Researcher: The target is an Asp23/Gls24 family envelope stress response protein from Eubacteriales: MNKKVNNTGASLRISNDVLTKIAEVAATEIRGVASEGEHLVICDKNMAQFTGKIMPQSPVKAVLKNDAVEVTVSIVVLQGFKAENVARSVQESVKSAIQNMAGISVSKVNVKIADIMLSKSAD

The starting design is a 92-residue minibinder: SFRAEVVDPNRIVVDLRLSESGLRLFRRNLRFLERVLRKLGKEFEIRVDGDVVEVRVNGYRVRIPIYRREDADPDERAAIRALFFRLLLIIS

Structure prediction before any mutation:
């Protein structure tokens, strides 16, 4: 008689790798966010000068704090879009995606504007 | 709600009862999951045959028969979220 309930499933959690991929997919869907295929464009030129010792490898970080997830997303905004509007849209998209897919509360989505990309096709 | 019996931990069957709005939410989540799986670079298969969805990933085979409902059920959104949470755990 197998009436076992998976109560221990609450101690399992979704990996940071999966959470960051959810966030990245959500961010690349926003108009005005620079992407290469399904990947966010990475800009690390300013980080190398200031941090020397620490170089972020991923444009997305997810951290569990107080039973909620804090996400930081670094984006490059395309020329012709208002950075504040793009950032707000990214915040909403990332929060919605994680909460709808993973059912985890998102306490904060920090969007960093790493650069503004000049379009080569717009002369 | 749903009920799962674990006879083989890698073969899971989850029955869902969904209204039309529940089905739209399920399909949206399924498309999003597929995109996440592609970014993770995992080998996977998602097969849709009528009202039966099958997901194979990380050695798991999850079969999801969907039974249509006329009226929306307040619990159907929670059931969808629980299923996708379980799928995200499997791919984690």
């Amino acid at each position: 008689m197998n009436k076992k309930v998976n109560n221990t499933g609450a101690s399992l959690r979704i990996s940071n790798d999966v959470l960051t991929k959810i966030a990245e997919v959500a961010a690349t869907e926003i108009r005005g966010v620079a992407s290469e295929g399904e990947h966010l464009v990475i800009c690390d030129k300013n980080m190398a000068q200031f941090t020397g010792k620490i170089m972020p490898q991923s444009p997305v970080k997810a951290v569990l704090k107080n039973d909620a997830v804090e996400v930081t997303v670094s984006i490059v905004v395309l020329q012709g879009f208002k950075a504040e509007n793009v950032a707000r849209s990214v915040q909403e998209s990332v929060k919605s995606a994680i909460q709808n897919m993973a059912g985890i509360s998102v306490s904060k989505v920090n969007v960093k504007i790493a650069d503004i990309m000049l379009s080569k096709s717009a002369d | 709600s749903f009920r799962a019996e674990v006879v083989d931990p890698n073969r899971i069957v989850v029955d869902l009862r969904l209204s039309e709005s529940g089905l739209r939410l399920f399909r949206r989540n399924l498309r999003f999951l597929e995109r996440v799986l592609r970014k993770l670079g995992k080998e996977f298969e998602i097969r849709v045959d009528g009202d039966v969805v099958e997901v194979r990933v990380n050695g798991y085979r999850v079969r999801i028969p969907i039974y249509r409902r006329e009226d929306a059920d307040p619990d159907e959104r929670a059931a969808i979220r629980a299923l996708f949470f379980r799928l995200l755990l499997i791919i984690s």

Where do they meet?

Modeller: The binder's first helix lies across the target's Ile22, Val25 and Met101, with basic side chains reaching target Glu24, Glu29 and Glu38. Its second helix and tail cover target Ile14, Val18, Met101 and Ala102. All structures and binding effects here are computed, and would need experiments to confirm them.

Researcher: What does Ser92→Phe do at the binder's C-terminus?

Modeller: Predicted affinity is much lower. Serine rests against target Ile14 and Ser15 and hydrogen-bonds to the Ser15 backbone. With phenylalanine there is no reliable placement of the binder, so poor room for a ring is only an inference.

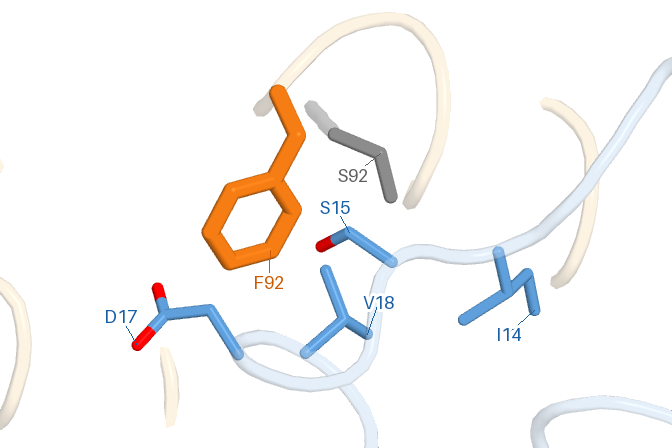
Ser92→Phe, with the old side chain gray, the new one orange, and target Ile14, Ser15, Asp17 and Val18 blue. Each close-up shows one of several predicted models, with close polar atoms joined by dashes; the discussion ignores those that don't recur across predictions.

Researcher: And Leu40→Arg, in the first helix?

Modeller: It is predicted to be very damaging. Leucine lies against target Asp17 and Lys21. Arginine might sit badly beside that lysine, but the modelled complex is too uncertain to say.

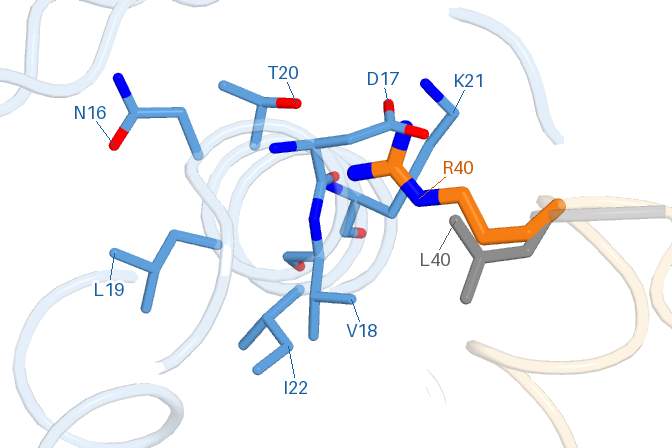
Leu40→Arg overlaid on the earlier pose, near target Asp17, Val18 and Lys21.

Researcher: How does Ser92→Tyr fare?

Modeller: The predicted effect is strongly negative. Again, no dependable arrangement replaces serine's backbone hydrogen bond. The added hydroxyl does not rescue the ring, suggesting that bulk is the difficulty.

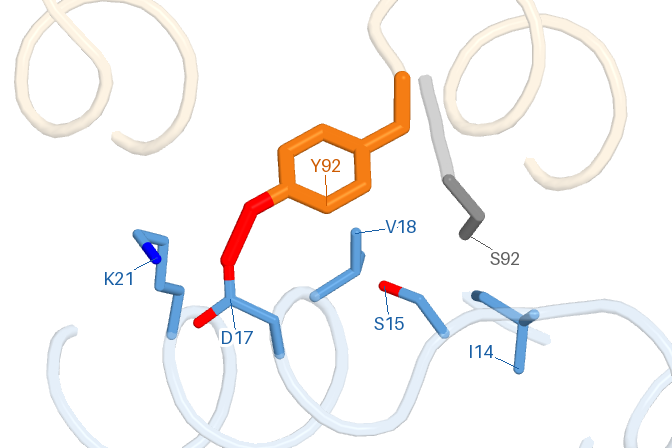
Ser92→Tyr beside target Ile14, Ser15 and Val18.

Researcher: What about Phe85→Met, in the second helix?

Modeller: Predicted affinity is about the same, so the baseline stays. Phenylalanine touches target Ile14, whereas methionine meets target Ala102 and makes a backbone-to-backbone hydrogen bond with Met101. One hydrophobic contact seems to replace another.

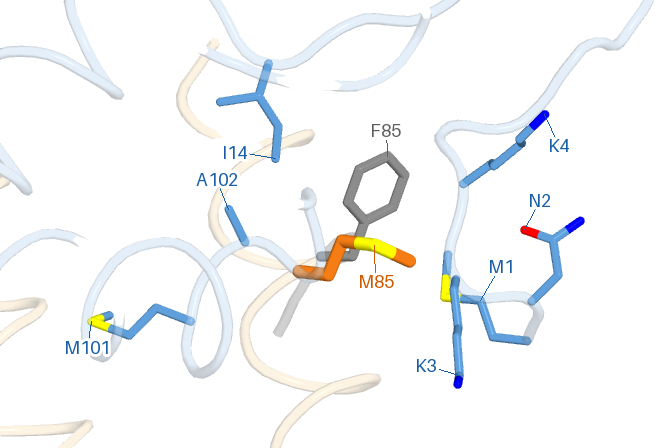
Phe85→Met with target Ile14, Met101 and Ala102.

Researcher: And next door, Phe84→Tyr?

Modeller: It is predicted to be tolerated, without gain, and is not kept. The ring's contact with target Met101 becomes marginal, perhaps offset by a new salt bridge from binder Arg35 to target Glu38.

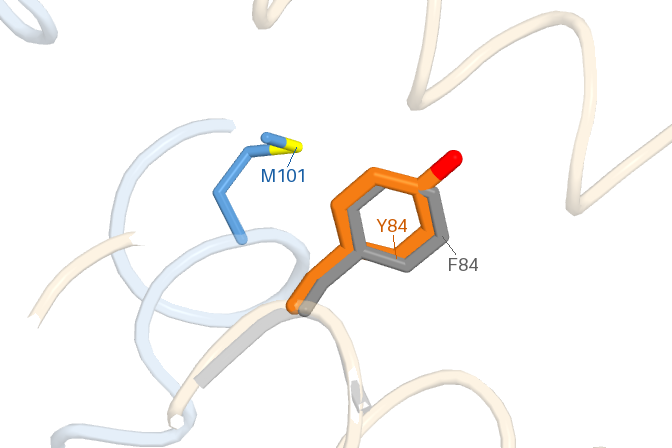
Phe84→Tyr beside target Met101.

Researcher: What happens with Phe85→His?

Modeller: Predicted affinity is much higher, and this becomes the baseline. Histidine keeps the contact with target Ile14, adds one with Ala102 and hydrogen-bonds to that alanine's backbone. Binder Arg35 also gains a hydrogen bond to target Thr28. A polar side chain plausibly suits this end of a target helix, where backbone groups can lack partners.

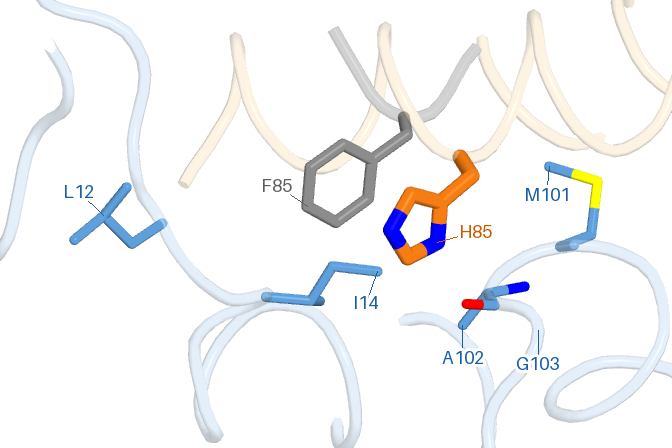
Phe85→His among target Ile14, Met101, Ala102 and Gly103.

Researcher: How does Val36→Met, in the first helix, compare?

Modeller: The predicted effect is negative. Methionine retains valine's contacts with target Lys21 and Ile22 and reaches Val18, but binder Leu40 loses target Asp17 and Val18. The longer side chain may displace its neighbour.

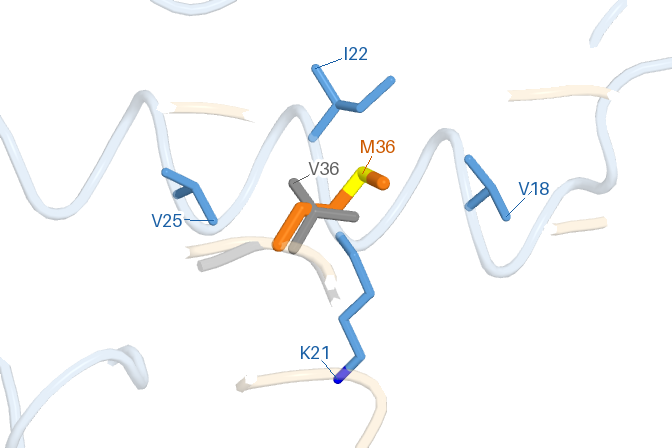
Val36→Met with target Val18, Lys21, Ile22 and Val25.

Researcher: And Ile91→Gln, at the end of the second helix?

Modeller: Predicted affinity is far lower. Both residues only graze target Val18, but the binder shifts: its Leu40, Leu88 and Ser92 lose target Asp17, Ile22 and Ile14, respectively. Isoleucine may help seat the surrounding residues.

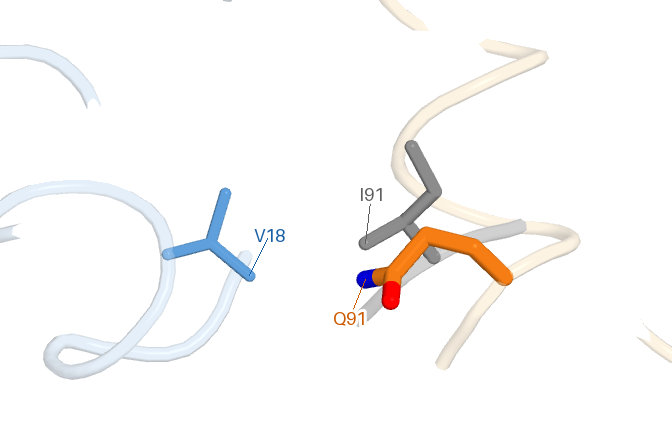
Ile91→Gln near target Val18.

Researcher: What does His85→Arg do?

Modeller: The predicted effect is neutral, and histidine stays. Arginine gives up target Ile14 but preserves the hydrogen bond to the Ala102 backbone, while its own backbone bonds to target Met101. That fits a preference for polar side chains here.

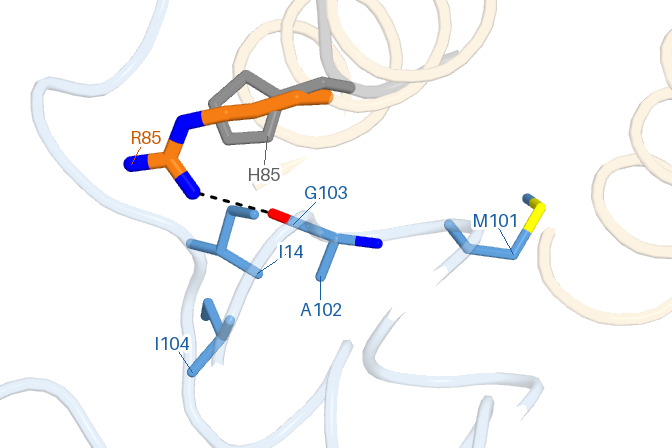
His85→Arg beside target Ile14, Met101 and Ala102.

Researcher: And Arg81→Thr, one turn earlier?

Modeller: This step is predicted to be advantageous and joins His85 in the baseline. Arginine only brushes target Asn100 and Met101, whereas threonine hydrogen-bonds to the Asn100 backbone. Binder Leu25, Asn29 and Arg77 also engage that asparagine, although some first-helix contacts disappear. The shorter side chain may let both helices close around it.

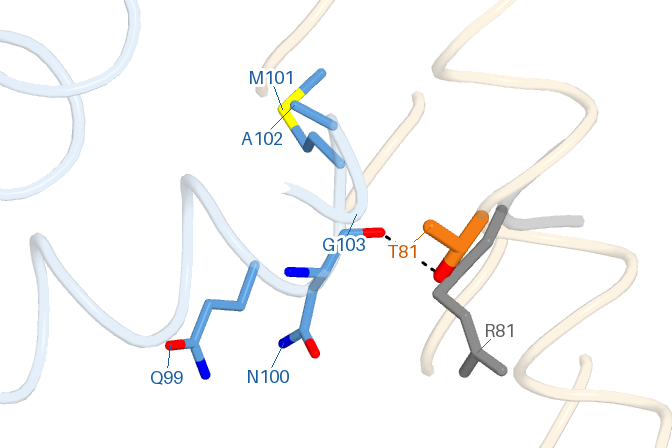
Arg81→Thr with target Gln99, Asn100 and Met101.

Researcher: What about His85→Trp?

Modeller: It is predicted to be severely damaging. Tryptophan keeps target Ile14 and Ala102 and reaches Ala10, but the Ala102 hydrogen bond goes, and binder Leu88 loses target Val18. A large, mostly hydrophobic ring probably fits poorly despite its reach.

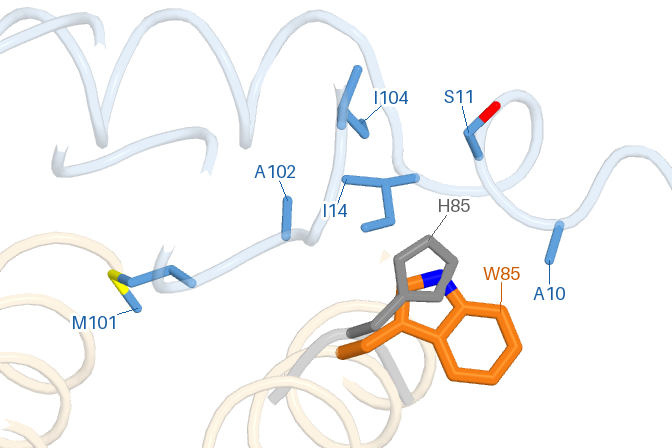
His85→Trp among target Ala10, Ile14, Met101 and Ala102.

Researcher: How does Ile91→Tyr fare?

Modeller: Predicted affinity is much lower. Either residue contacts target Val18, yet binder Leu88 loses target Ile22, and binder Ser92 loses its packing against target Ile14 and Ser15. As with glutamine, the cost seems to fall on the neighbours.

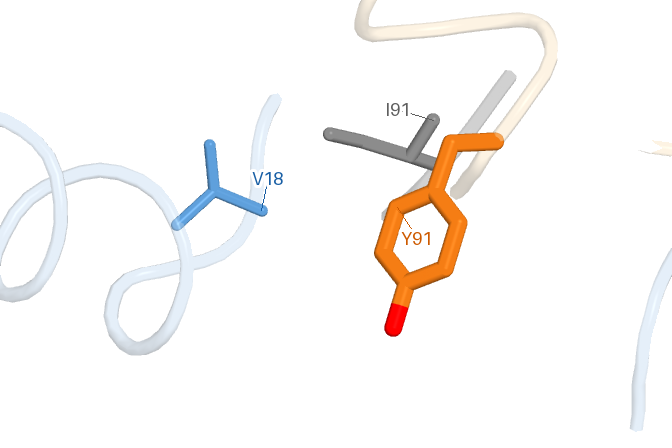
Ile91→Tyr beside target Val18.

Researcher: And Asn29→Ser, in the binder's first helix?

Modeller: Predicted affinity hardly moves, so asparagine stays. Serine drops the hydrogen bond to the target's Asn100 backbone and scarcely reaches Met101. Gains elsewhere, including binder Leu33 against target Met101, may compensate.

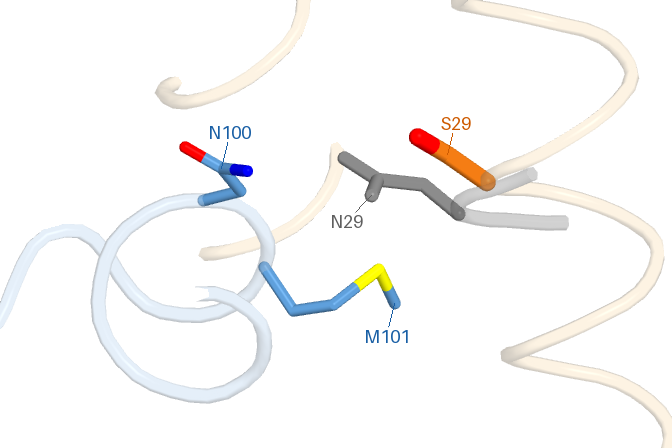
Asn29→Ser near target Asn100 and Met101.

Researcher: What does Leu88→Ile do in the second helix?

Modeller: The predicted effect is strongly negative. Leucine nestles among target Ile14, Val18, Ile22, Met101 and Ala102. Isoleucine misses Ile22, and binder Leu25 and Asn29 lose contacts with target Asn100. The two are similarly hydrophobic, so shape probably matters: isoleucine branches closer to the backbone.

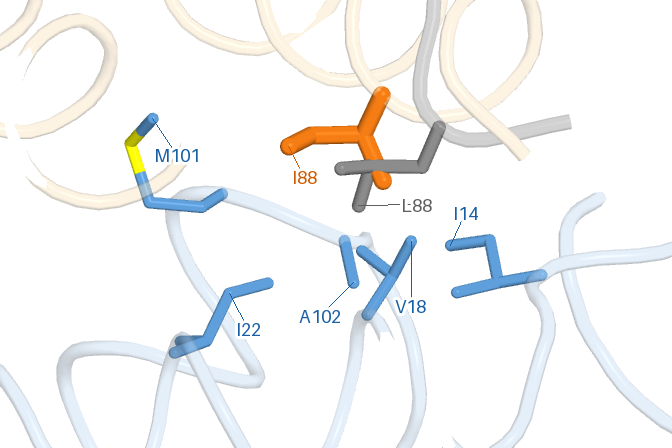
Leu88→Ile among target Ile14, Val18, Ile22, Met101 and Ala102.

Researcher: And Phe32→Ile, in the first helix?

Modeller: Predicted affinity is higher, and the substitution is carried forward. Isoleucine keeps target Val25 and Met101, gains Ile22, and leaves Ala26, Glu29 and Ala97. Binder Arg28 now hydrogen-bonds to target Ser93 and Ser96, though binder Arg35 loses its salt bridge to target Glu29. Removing the ring may make room for Arg28 while keeping the hydrophobic patch covered.

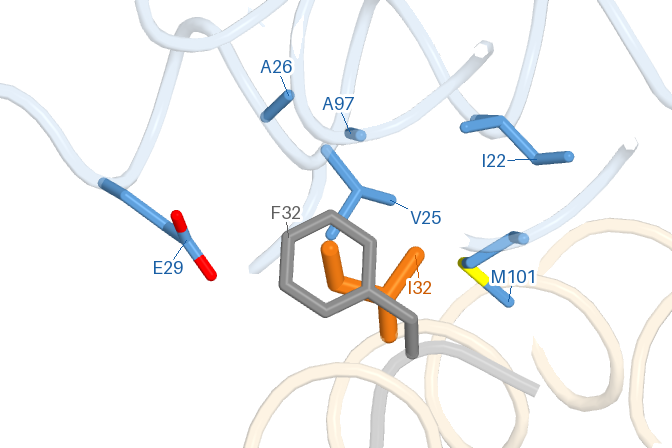
Phe32→Ile with target Ile22, Val25, Glu29, Ala97 and Met101.

Researcher: What happens with Arg28→His?

Modeller: It is predicted to be tolerated, leaving the baseline unchanged. Histidine replaces the salt bridge to target Glu29 with a hydrogen bond and loses target Ser93, Ser96 and Ala97. The contacts do not explain why this costs so little, and it cautions against crediting the previous gain to the serine bonds.

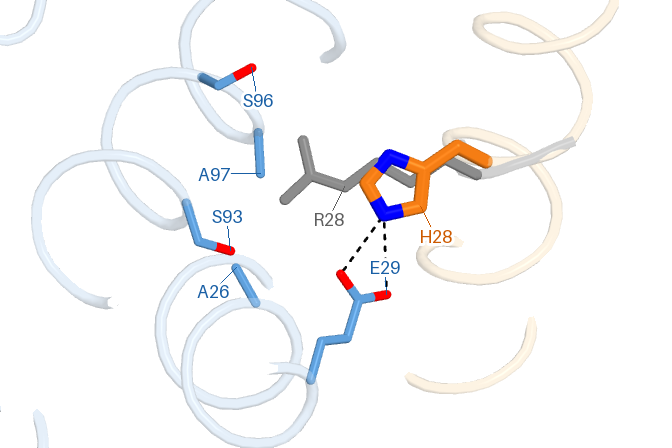
Arg28→His beside target Glu29, Ser93, Ser96 and Ala97.

Researcher: How does Ile32→Val compare?

Modeller: Predicted affinity is similar, and isoleucine stays. Valine reaches the same target residues, Ile22, Val25 and Met101, so either compact branched side chain appears sufficient.

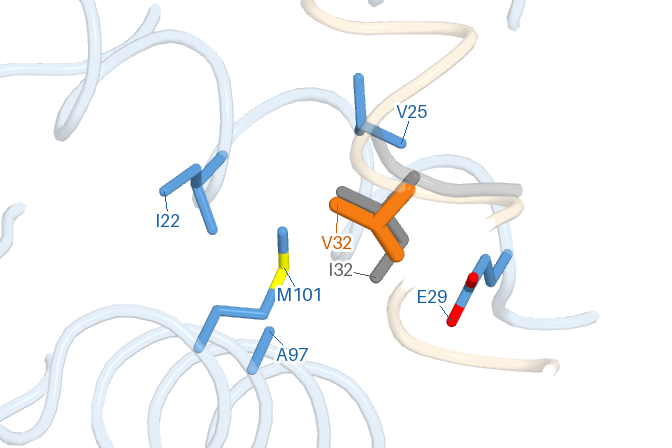
Ile32→Val with target Ile22, Val25 and Met101.

Researcher: And Lys39→Leu, further along that helix?

Modeller: The predicted effect is neutral, so it is not adopted. Leucine still lies against target Lys21, Glu38 and His39, but lacks lysine's hydrogen bonds and its salt bridge to target Glu24. Those polar interactions may contribute little once competition from water is considered.

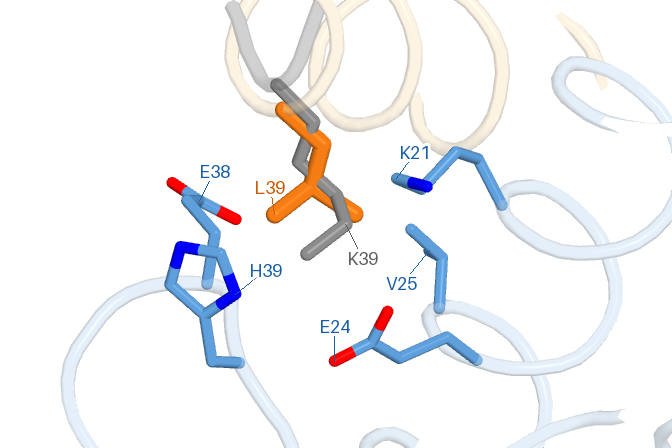
Lys39→Leu near target Lys21, Glu24, Glu38 and His39.

Researcher: What about His85→Lys?

Modeller: Predicted affinity is essentially unchanged, and histidine remains. Lysine keeps the backbone-to-backbone bond with target Met101 and touches Ala102, but loses Ile14 and the Ala102 hydrogen bond. That bond therefore looks dispensable, and polar or basic character better accounts for the whole series here.

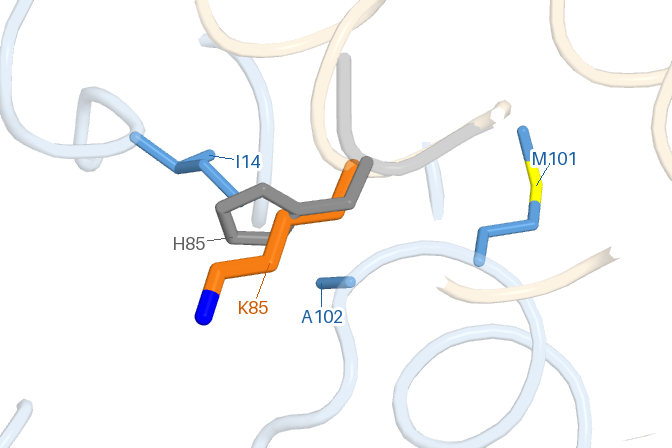
His85→Lys beside target Ile14, Met101 and Ala102.

Researcher: Which design is best overall?

Modeller: The one carrying Phe32→Ile/Arg81→Thr/Phe85→His. Its predicted affinity is much higher than the starting design's, and its interface is modelled with confidence. Its sequence is: SFRAEVVDPNRIVVDLRLSESGLRLFRRNLRILERVLRKLGKEFEIRVDGDVVEVRVNGYRVRIPIYRREDADPDERAAITALFHRLLLIIS

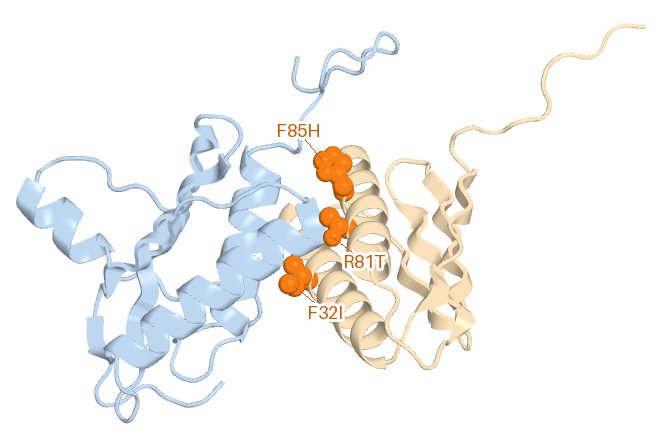
The final complex, with the target pale blue, the binder pale orange, and binder Ile32, Thr81 and His85 as orange spheres.

Researcher: What does this target want from a binder?

Modeller: The predictions favor a closely fitted hydrophobic centre: binder Leu88 among target Ile14, Ile22 and Met101, supported by isoleucine or valine at binder position 32 and by Val36, Leu40 and Ile91. Facing target Asn100 to Ala102, they favor polar residues, with threonine at binder position 81 and histidine, arginine or lysine at 85. A small serine at 92 suits the target's Ser15 backbone.

Basic residues line the target's glutamates, though binder positions 28 and 39 each tolerate losing a salt bridge. The binder changes predicted to hurt are aromatic rings at 92, glutamine or tyrosine at 91, isoleucine at 88, tryptophan at 85, arginine at 40 and methionine at 36. Extra reach is not favored when it costs neighbouring residues their contacts.